# Mutating an antibody Fv against a Spirosoma DUF2158 protein

How does an antibody grip a surface with so little grease on it? This site on a DUF2158 domain-containing protein from Spirosoma combines polar strands, exposed aspartates and a loop of glycines and prolines. A binder has to pack against small groups and bare backbone while accommodating the charges around them.

Target sequence: METAQTQFQPGDHVTVLDGGPPMIVKSTKEGGRIVTCAPIQEEHGGEQDYDATKLTKLDSQQGDQK

Starting Fv: VH: EVQLQESGPSLVKPSQTLSLTCSVTGVSITLHLWNWIRKFPGNKFEYMGYIVNPENIHYNPSLKSRISFTRDTSKNQFYLKLNSVTTEDTATYYCAINWGSIWGAGTTVTVSS VL: DVVMTQSPVSLPVSLGDQASISCRSSQSLTDSFGRTYLHWFLQKPGQSPKLLIYKASNRYSGVPDRFSGSGSGTDFTFKISRVEAEDLGVYFCFQAENYPKTFGGGTKLEIK

Predicted starting complex, target first:
């Protein structure tokens, strides 16, 4: 069974698919199902946990060359 | 600081394809989620969908057969194409960042013969 | 689609009044961590929408504290404690929990 834990790593830039500002992954829990993120802009709060299925990675600048 | 601006034709004939551009300044389009939204006459909004990157795009099911999004990271722009338009596609079209924290000014498109 | 029902459609006020706008969703807008994806926007005449409240109760940066939001599940309220002339326009609720994302029909805040 594939799991979401391999989808996110600390330092990844992510956003919430249903809306929200960009964030950075701080850690993962429960085999990657829960992802702890901090917003890049502090005005949107501190670290919070997210279901991995609600997040997506933002591009690295290299990943968008094609 | 962050600014979005829609551009494209103000008049399109029925059955043609509507093409719009959202030009973004102040932030890289690769760092955010980008929305297209339209407002019909009578103050009714419709969420059209979002693009994050070419592998992560979502379309409103009501439009899925006719709509496509793309982007050009070198120009810092993202695009809307809507095929086979009818007069019911007459609206003001907006682009917006993330959960709508900033919107473009909007561009009014009339579909008429 | 999730139906977002706003009331009233028109809300005439005098400057300085409190204003209260209701938004009800046909489905819960809360995720598994208790976050509610309900946002409030104002569109003034001739302008694009501006975000006021995100995730039901959080004021967006630069939004005056006379604006507030509350609610959970399917019932939400937006309030202005003392209406100012700059607050006039059409207010919309917007849900981003369920796809397609959907808007309320709007509430026009106007001087009586």
């Amino acid at each position: 069974m594939e799991t979401a834990q391999t989808q996110f790593q600390p330092g990844d830039h992510v956003t919430v698919l249903d809306g929200g500002p960009p964030m950075i992954v701080k850690s993962t829990k429960e085999g990657g199902r829960i992802v702890t993120c901090a917003p890049i802009q502090e005005e949107h709060g501190g670290e919070q946990d997210y279901d991995a299925t609600k997040l997506t990675k933002l591009d690295s600048q290299q990943g968008d060359q094609k | 600081e962050v600014q979005l601006q829609e551009s494209g034709p103000s008049l399109v004939k029925p059955s043609q394809t509507l093409s719009l551009t959202c030009s973004v300044t102040g932030v890289s389009i690769t760092l955010h989620l980008w929305n297209w939204i339209r407002k019909f006459p009578g103050n009714k909004f419709e969420y059209m969908g979002y693009i994050v990157n070419p592998e992560n795009i979502h379309y409103n099911p009501s439009l899925k057969s006719r709509i496509s999004f793309t982007r050009d990271t070198s120009k810092n722009q993202f695009y809307l194409k809507l095929n086979s338009v009818t007069t019911e596609d007459t609206a003001t079209y907006y682009c917006a960042i993330n959960w709508g924290s900033i919107w473009g000014a909007g561009t009014t498109v009339t579909v008429s013969s | 689609d999730v139906v977002m029902t706003q009331s009233p459609v028109s809300l005439p006020v005098s400057l300085g009044d409190q204003a209260s706008i209701s938004c009800r969703s046909s489905q819960s807008l809360t995720d598994s961590f208790g976050r509610t994806y309900l946002h409030w926007f104002l569109q003034k005449p001739g302008q694009s929408p501006k975000l006021l409240i995100y995730k039901a109760s959080n004021r967006y940066s630069g939004v005056p504290d006379r604006f507030s939001g509350s609610g959970s599940g399917t019932d939400f309220t937006f309030k202005i404690s003392r209406v100012e002339a700059e607050d006039l326009g059409v207010y919309f609720c917007f849900q981003a929990e369920n796809y397609p994302k959907t808007f309320g029909g709007g509430t026009k805040l106007e001087i009586k």

Residues are numbered sequentially along each chain, not by an antibody scheme. Binder residues are marked VH or VL. Every structure and outcome here is a computed prediction, not a measurement. Each round begins from the best design so far and is compared with it.

## VH L33A and N56R

What happens when VH L33A and N56R are made together? Predicted binding is weaker, and both are dropped. VH L33 in CDR-H1 rests against target T15, and VH N56 in CDR-H2 hydrogen-bonds to target T56. The variant cannot be placed reliably. Lost packing from alanine or the bulk and charge of arginine could be responsible.

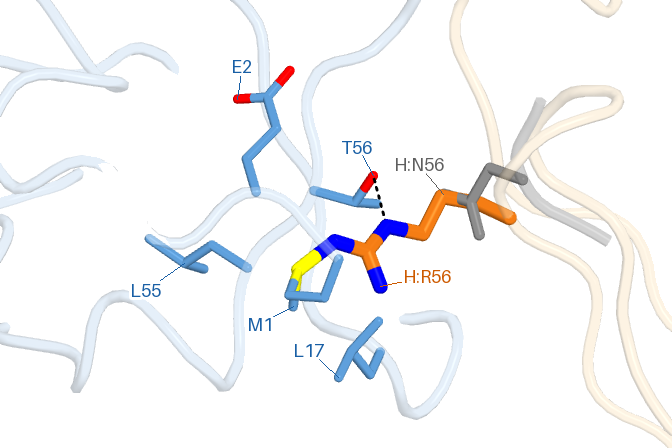
VH N56R near target L17, L55 and T56, with the old side chain gray, the new one orange and target residues blue. Dashes in these pictures mark polar contacts in a single prediction; the discussion ignores those that don't recur across predictions.

## VH V52D

How does VH V52D fare in CDR-H2? It comes out behind in the prediction and is discarded. Valine packs against target T56, whereas the aspartate variant has no dependable pose. Putting a charge into a close nonpolar contact probably costs too much in lost hydration.

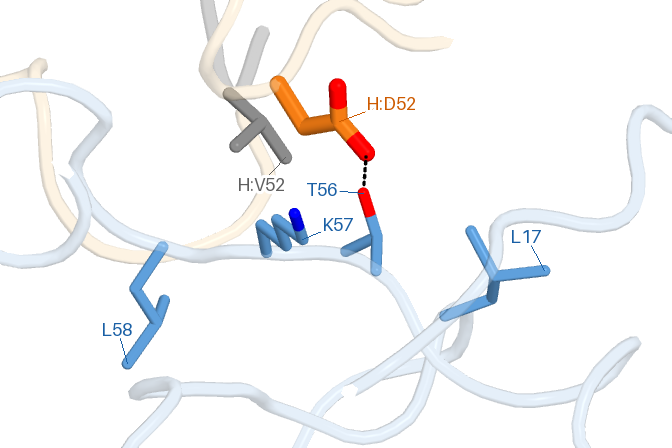
VH V52D beside target L17, T56, K57 and L58.

## VL Y99T

What does VL Y99T do in CDR-L3? Predicted binding is about the same, and tyrosine stays. Its hydrogen bond to the backbone of target L17 disappears, threonine makes no lasting contact, and the pose shifts. That bond appears dispensable.

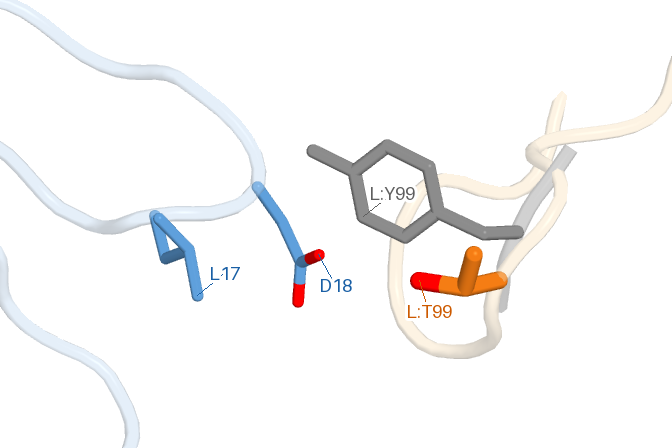
VL Y99T near target L17 and D18.

## VH L33I

What follows from VH L33I? The prediction is essentially level, so leucine remains. Isoleucine, similar in size and greasiness, also packs on target T15. Elsewhere VL Y37 meets target D18 and VL Y99 leans on target L17, without a clear benefit.

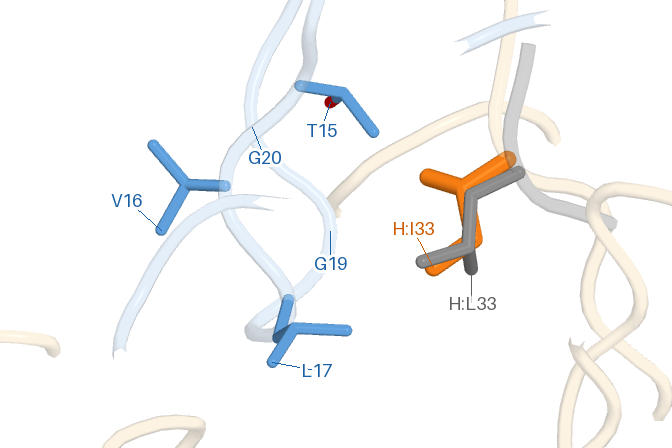
VH L33I with target T15, V16, L17, G19 and G20.

## VH H32E

How does the design respond to VH H32E in CDR-H1? Predicted binding hardly changes, and the mutation is not kept. Glutamate lies against target P22 as histidine does, suggesting that this contact needs no ring. VH W99 gains a backbone-to-backbone hydrogen bond with target G19, and VL Y37 and A96 reach target D18, but additional contacts alone do not ensure a gain.

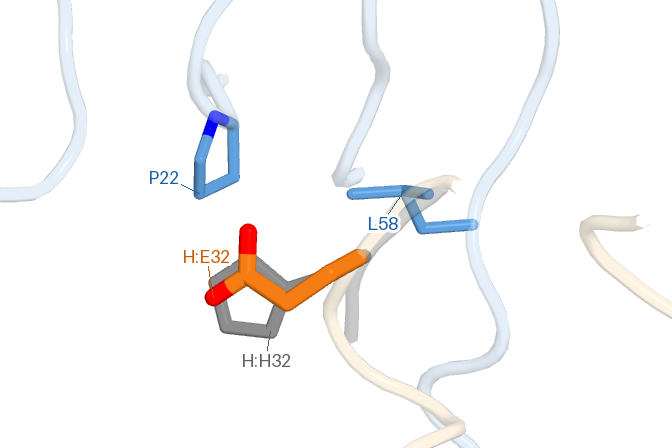
VH H32E beside target P22 and L58.

## VL S61N

What about VL S61N in CDR-L2? It comes out even in the prediction, and serine is retained. Serine only grazes target E43, and asparagine holds no consistent contact. Although the pose moves, this peripheral position seems to contribute little.

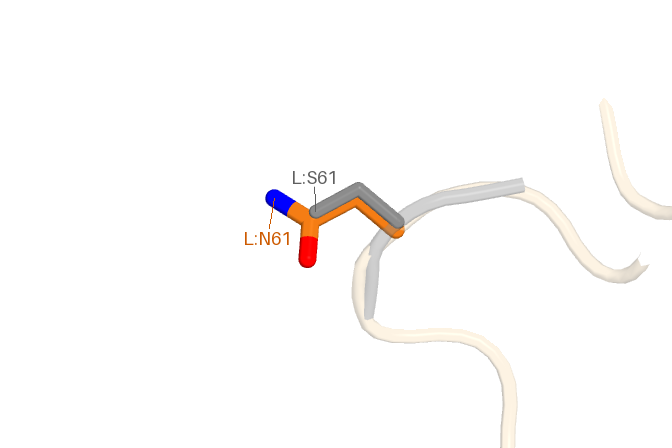
VL S61N with the old binder laid onto the new pose and no target residue close enough to draw.

## VH N56E

What does VH N56E bring to CDR-H2? Predicted binding is much stronger, and this becomes the best design so far. Asparagine's hydrogen bond to target T56 gives way to glutamate packing against the same residue. The pose shifts, bringing VL Y37 and A96 against target D18 and letting VL K101 hydrogen-bond to the backbone of target L17.

Glutamate has no identified salt bridge, so the benefit may come from reseating the Fv. That explanation is incomplete, since the D18 contacts also appear with VH H32E without a gain.

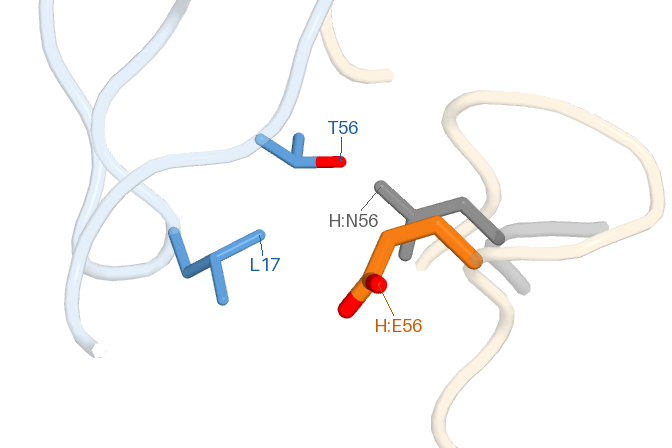
VH N56E next to target L17 and T56.

## VL F33Y and R35G

Where do VL F33Y and R35G leave the design? The pair falls behind in the prediction and is set aside. In CDR-L1, VL F33 covers target I34, D49, Y50 and D51, while tyrosine keeps only Y50 and D51. VL R35 hydrogen-bonds to target Q48 and the D49 backbone and packs on target Y50. Glycine loses all of this. Removing arginine's long, hydrogen-bonding side chain is a plausible cause, but neither mutation is tested alone.

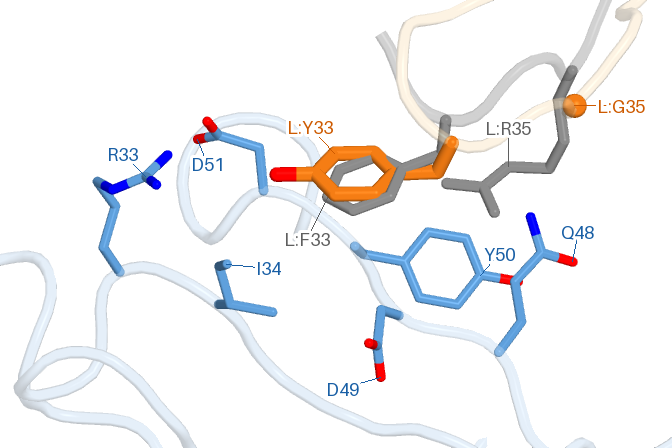
VL F33Y and R35G near target I34, Q48, D49, Y50 and D51.

## VL K101N

What is the effect of VL K101N in CDR-L3? Predicted binding is far weaker, so lysine stays. It hydrogen-bonds to the backbone of target L17 and lies against target D18, while the asparagine variant has no trustworthy placement. The shorter, neutral side chain probably cannot reach that backbone or offset the nearby negative charge.

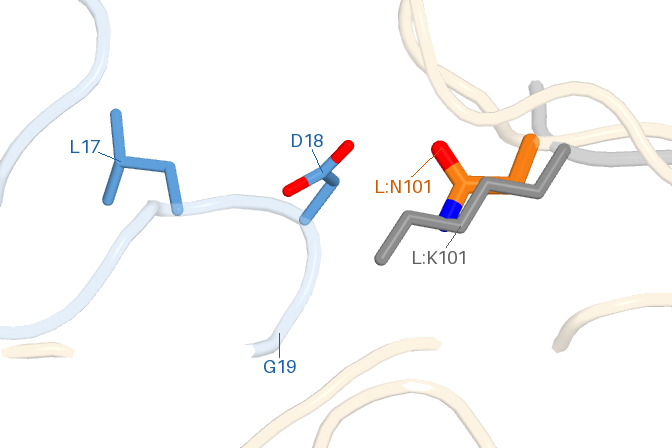
VL K101N by target L17, D18 and G19.

## VH T30Y and L33F

How do VH T30Y and L33F work out in CDR-H1? They come out far behind in the prediction, and neither is carried forward. VH T30 packs on target D59 and shares a backbone-to-backbone hydrogen bond with it, while VH L33 now touches target T15 and L17. With both aromatics, the pose is uncertain. Either ring might crowd a close fit.

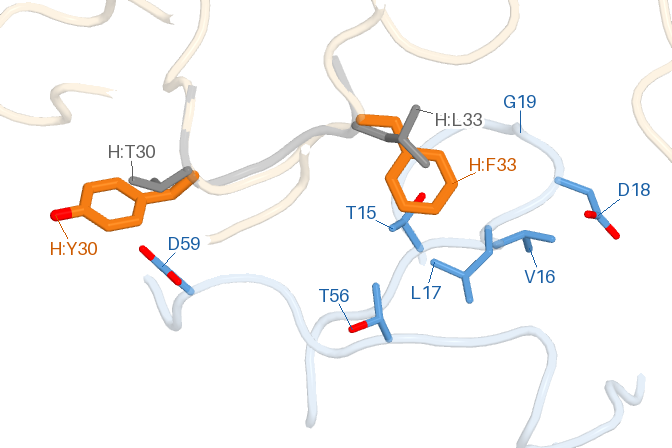
VH T30Y and L33F, laid onto the earlier design's pose, near target T15, L17, T56 and D59.

## VH N98D

What does VH N98D do in CDR-H3? Predicted binding is stronger, and aspartate joins VH E56 in the best design so far. Asparagine packs on target G20, whereas the similarly sized but charged aspartate only brushes target G19, G20 and P22. These contacts do not explain the gain.

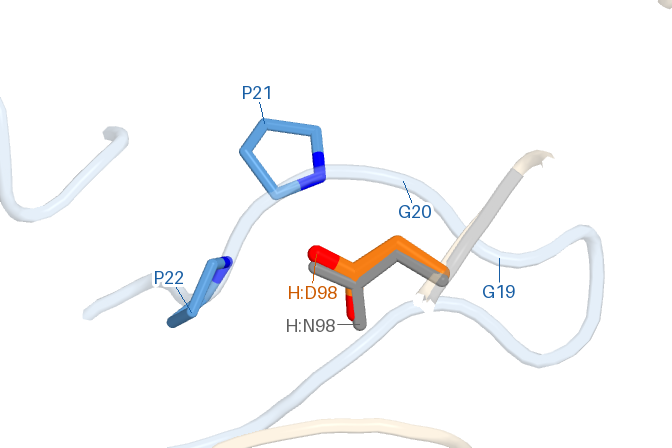
VH N98D alongside target G19, G20, P21 and P22.

## VH L31R and VL Y99L

What comes of combining VH L31R with VL Y99L? The pair comes out ahead in the prediction, and both are carried forward. In CDR-H1, VH L31 merely skims target P22, L58 and D59. Arginine packs on target H13 and hydrogen-bonds to both H13 and the D59 backbone. VL Y99 by now only grazes target L17, and leucine makes no persistent contact.

Arginine's reach and hydrogen-bond donors suit this polar patch, but the gain can only be assigned to the pair.

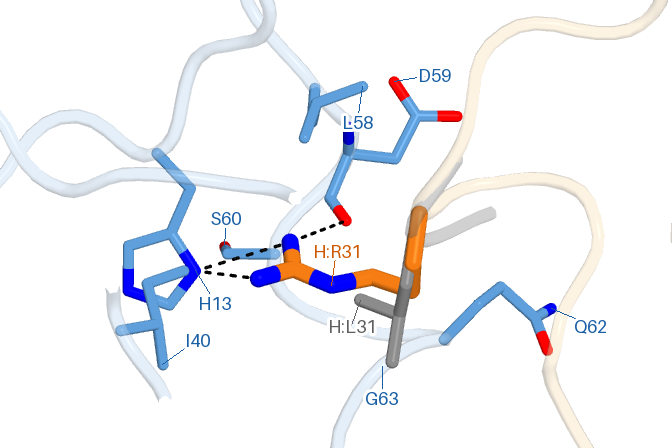
VH L31R with target H13, I40, L58, D59 and S60.

## VL Y37F and E97Y

How do VL Y37F and E97Y compare? Predicted binding weakens, and both are dropped. In CDR-L1, phenylalanine preserves tyrosine's packing on target D18. In CDR-L3, VL E97 sits near the like-charged target D18, but also makes a salt bridge and a backbone hydrogen bond with target K54. Tyrosine scarcely reaches K54.

Losing those bonds may outweigh the relief from repulsion, though the missing VL Y37 hydroxyl could also matter. New contacts from VH L33 and W99 to target G19 do not compensate.

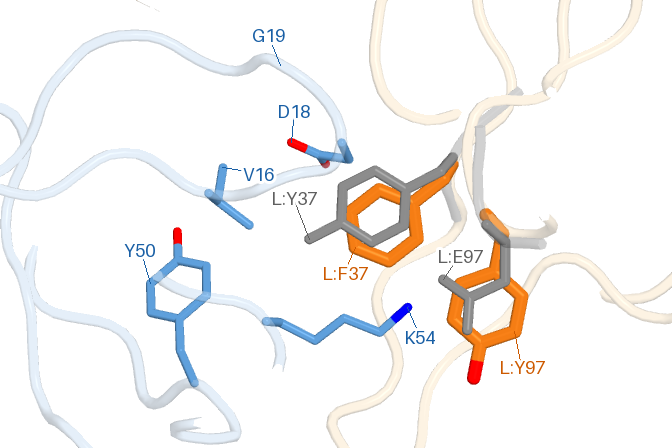
VL Y37F and E97Y near target D18, G19, Y50 and K54.

## VH E56W

What happens with VH E56W? Predicted binding is much weaker, so glutamate remains. Both side chains pack on target L17 and T56, leaving the contacts unable to explain the difference. Given the results with asparagine, glutamate and the paired arginine, this position may prefer a negative charge on a slender side chain.

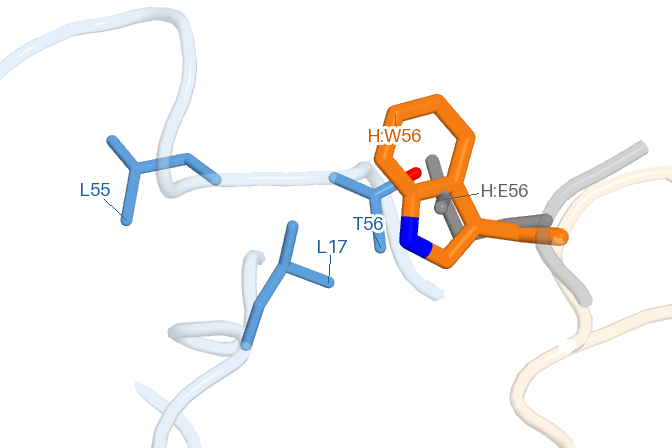
VH E56W by target L17, L55 and T56.

## VH E55R and VL T36N

What do VH E55R and VL T36N change? Predicted binding stays about level, and neither is adopted. These CDR-H2 and CDR-L1 positions have no regular target contact before or after, which probably explains why even a charge reversal goes unnoticed.

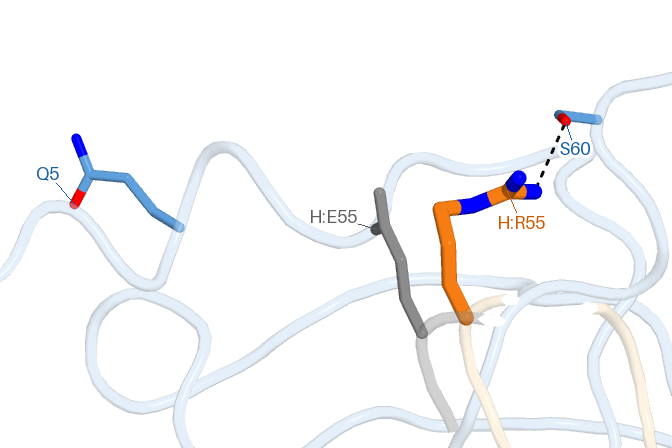
VH E55R with target Q5 and S60.

## VH S101E

How does VH S101E fare in CDR-H3? It lands far behind in the prediction and is discarded. Serine has no stable target contact, yet the glutamate variant cannot be positioned with confidence, so lost contacts offer no explanation. A larger acid might disturb the loop carrying VH W99, which lies on target G19, G20 and P21.

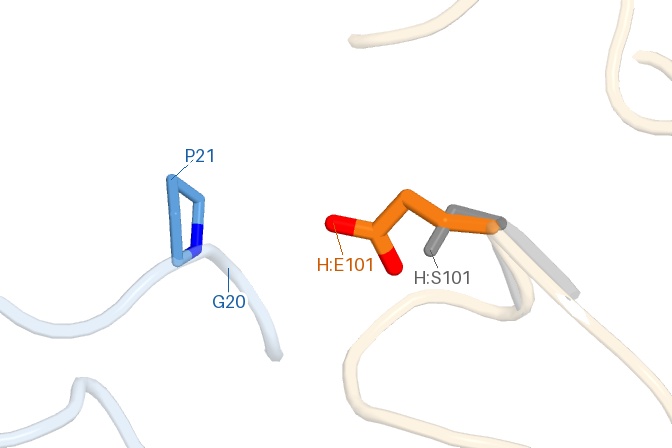
VH S101E, laid onto the earlier design's pose, near target G20 and P21.

## The resulting design

Which design is best overall? It carries VH L31R, N56E and N98D with VL Y99L. Its predicted binding is far stronger than that of the starting Fv, although the modelled interface is only moderately confident.

Final Fv: VH: EVQLQESGPSLVKPSQTLSLTCSVTGVSITRHLWNWIRKFPGNKFEYMGYIVNPEEIHYNPSLKSRISFTRDTSKNQFYLKLNSVTTEDTATYYCAIDWGSIWGAGTTVTVSS VL: DVVMTQSPVSLPVSLGDQASISCRSSQSLTDSFGRTYLHWFLQKPGQSPKLLIYKASNRYSGVPDRFSGSGSGTDFTFKISRVEAEDLGVYFCFQAENLPKTFGGGTKLEIK

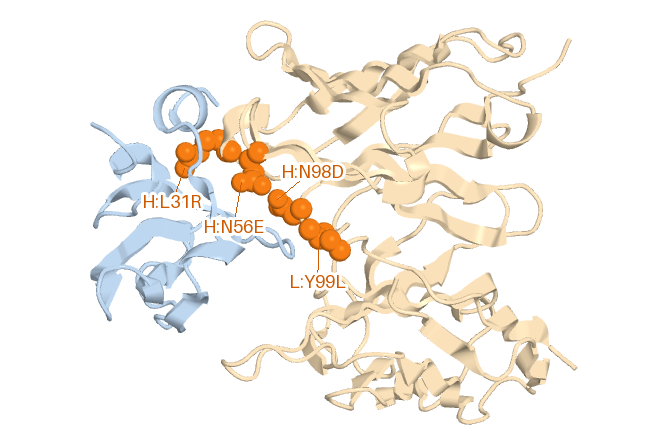
The final complex, with the target pale blue, the binder pale orange and side chains that differ from the start shown as orange spheres.

## What does this target want from a binder?

The predictions favor modest side chains around target T15, L17 and T56: valine at VH 52, leucine or isoleucine at VH 33 and, most clearly, glutamate at VH 56. At the target's L17 to P22 loop, they favor VL K101 for its backbone hydrogen bond and aspartate at VH 98. VH W99 supplies a broad ring against the glycines, though it is never varied.

Polar partners hold the flanks in the model. VH T30, VH R31 and framework VH R71 surround target D59, with R31 also reaching target H13. VL E97 pairs with target K54, while VL F33 and R35 provide an aromatic face and hydrogen-bond donors along target Q48 to D51. Support for changing or keeping most of these comes only from paired mutations. VH 32 and 55 and VL 36, 61 and 99 appear tolerant of the substitutions tried.

The predictions argue against acids at VH 52 or 101, tryptophan at VH 56, aromatics at VH 30 and 33 together, and replacing VL K101 with a short, neutral side chain.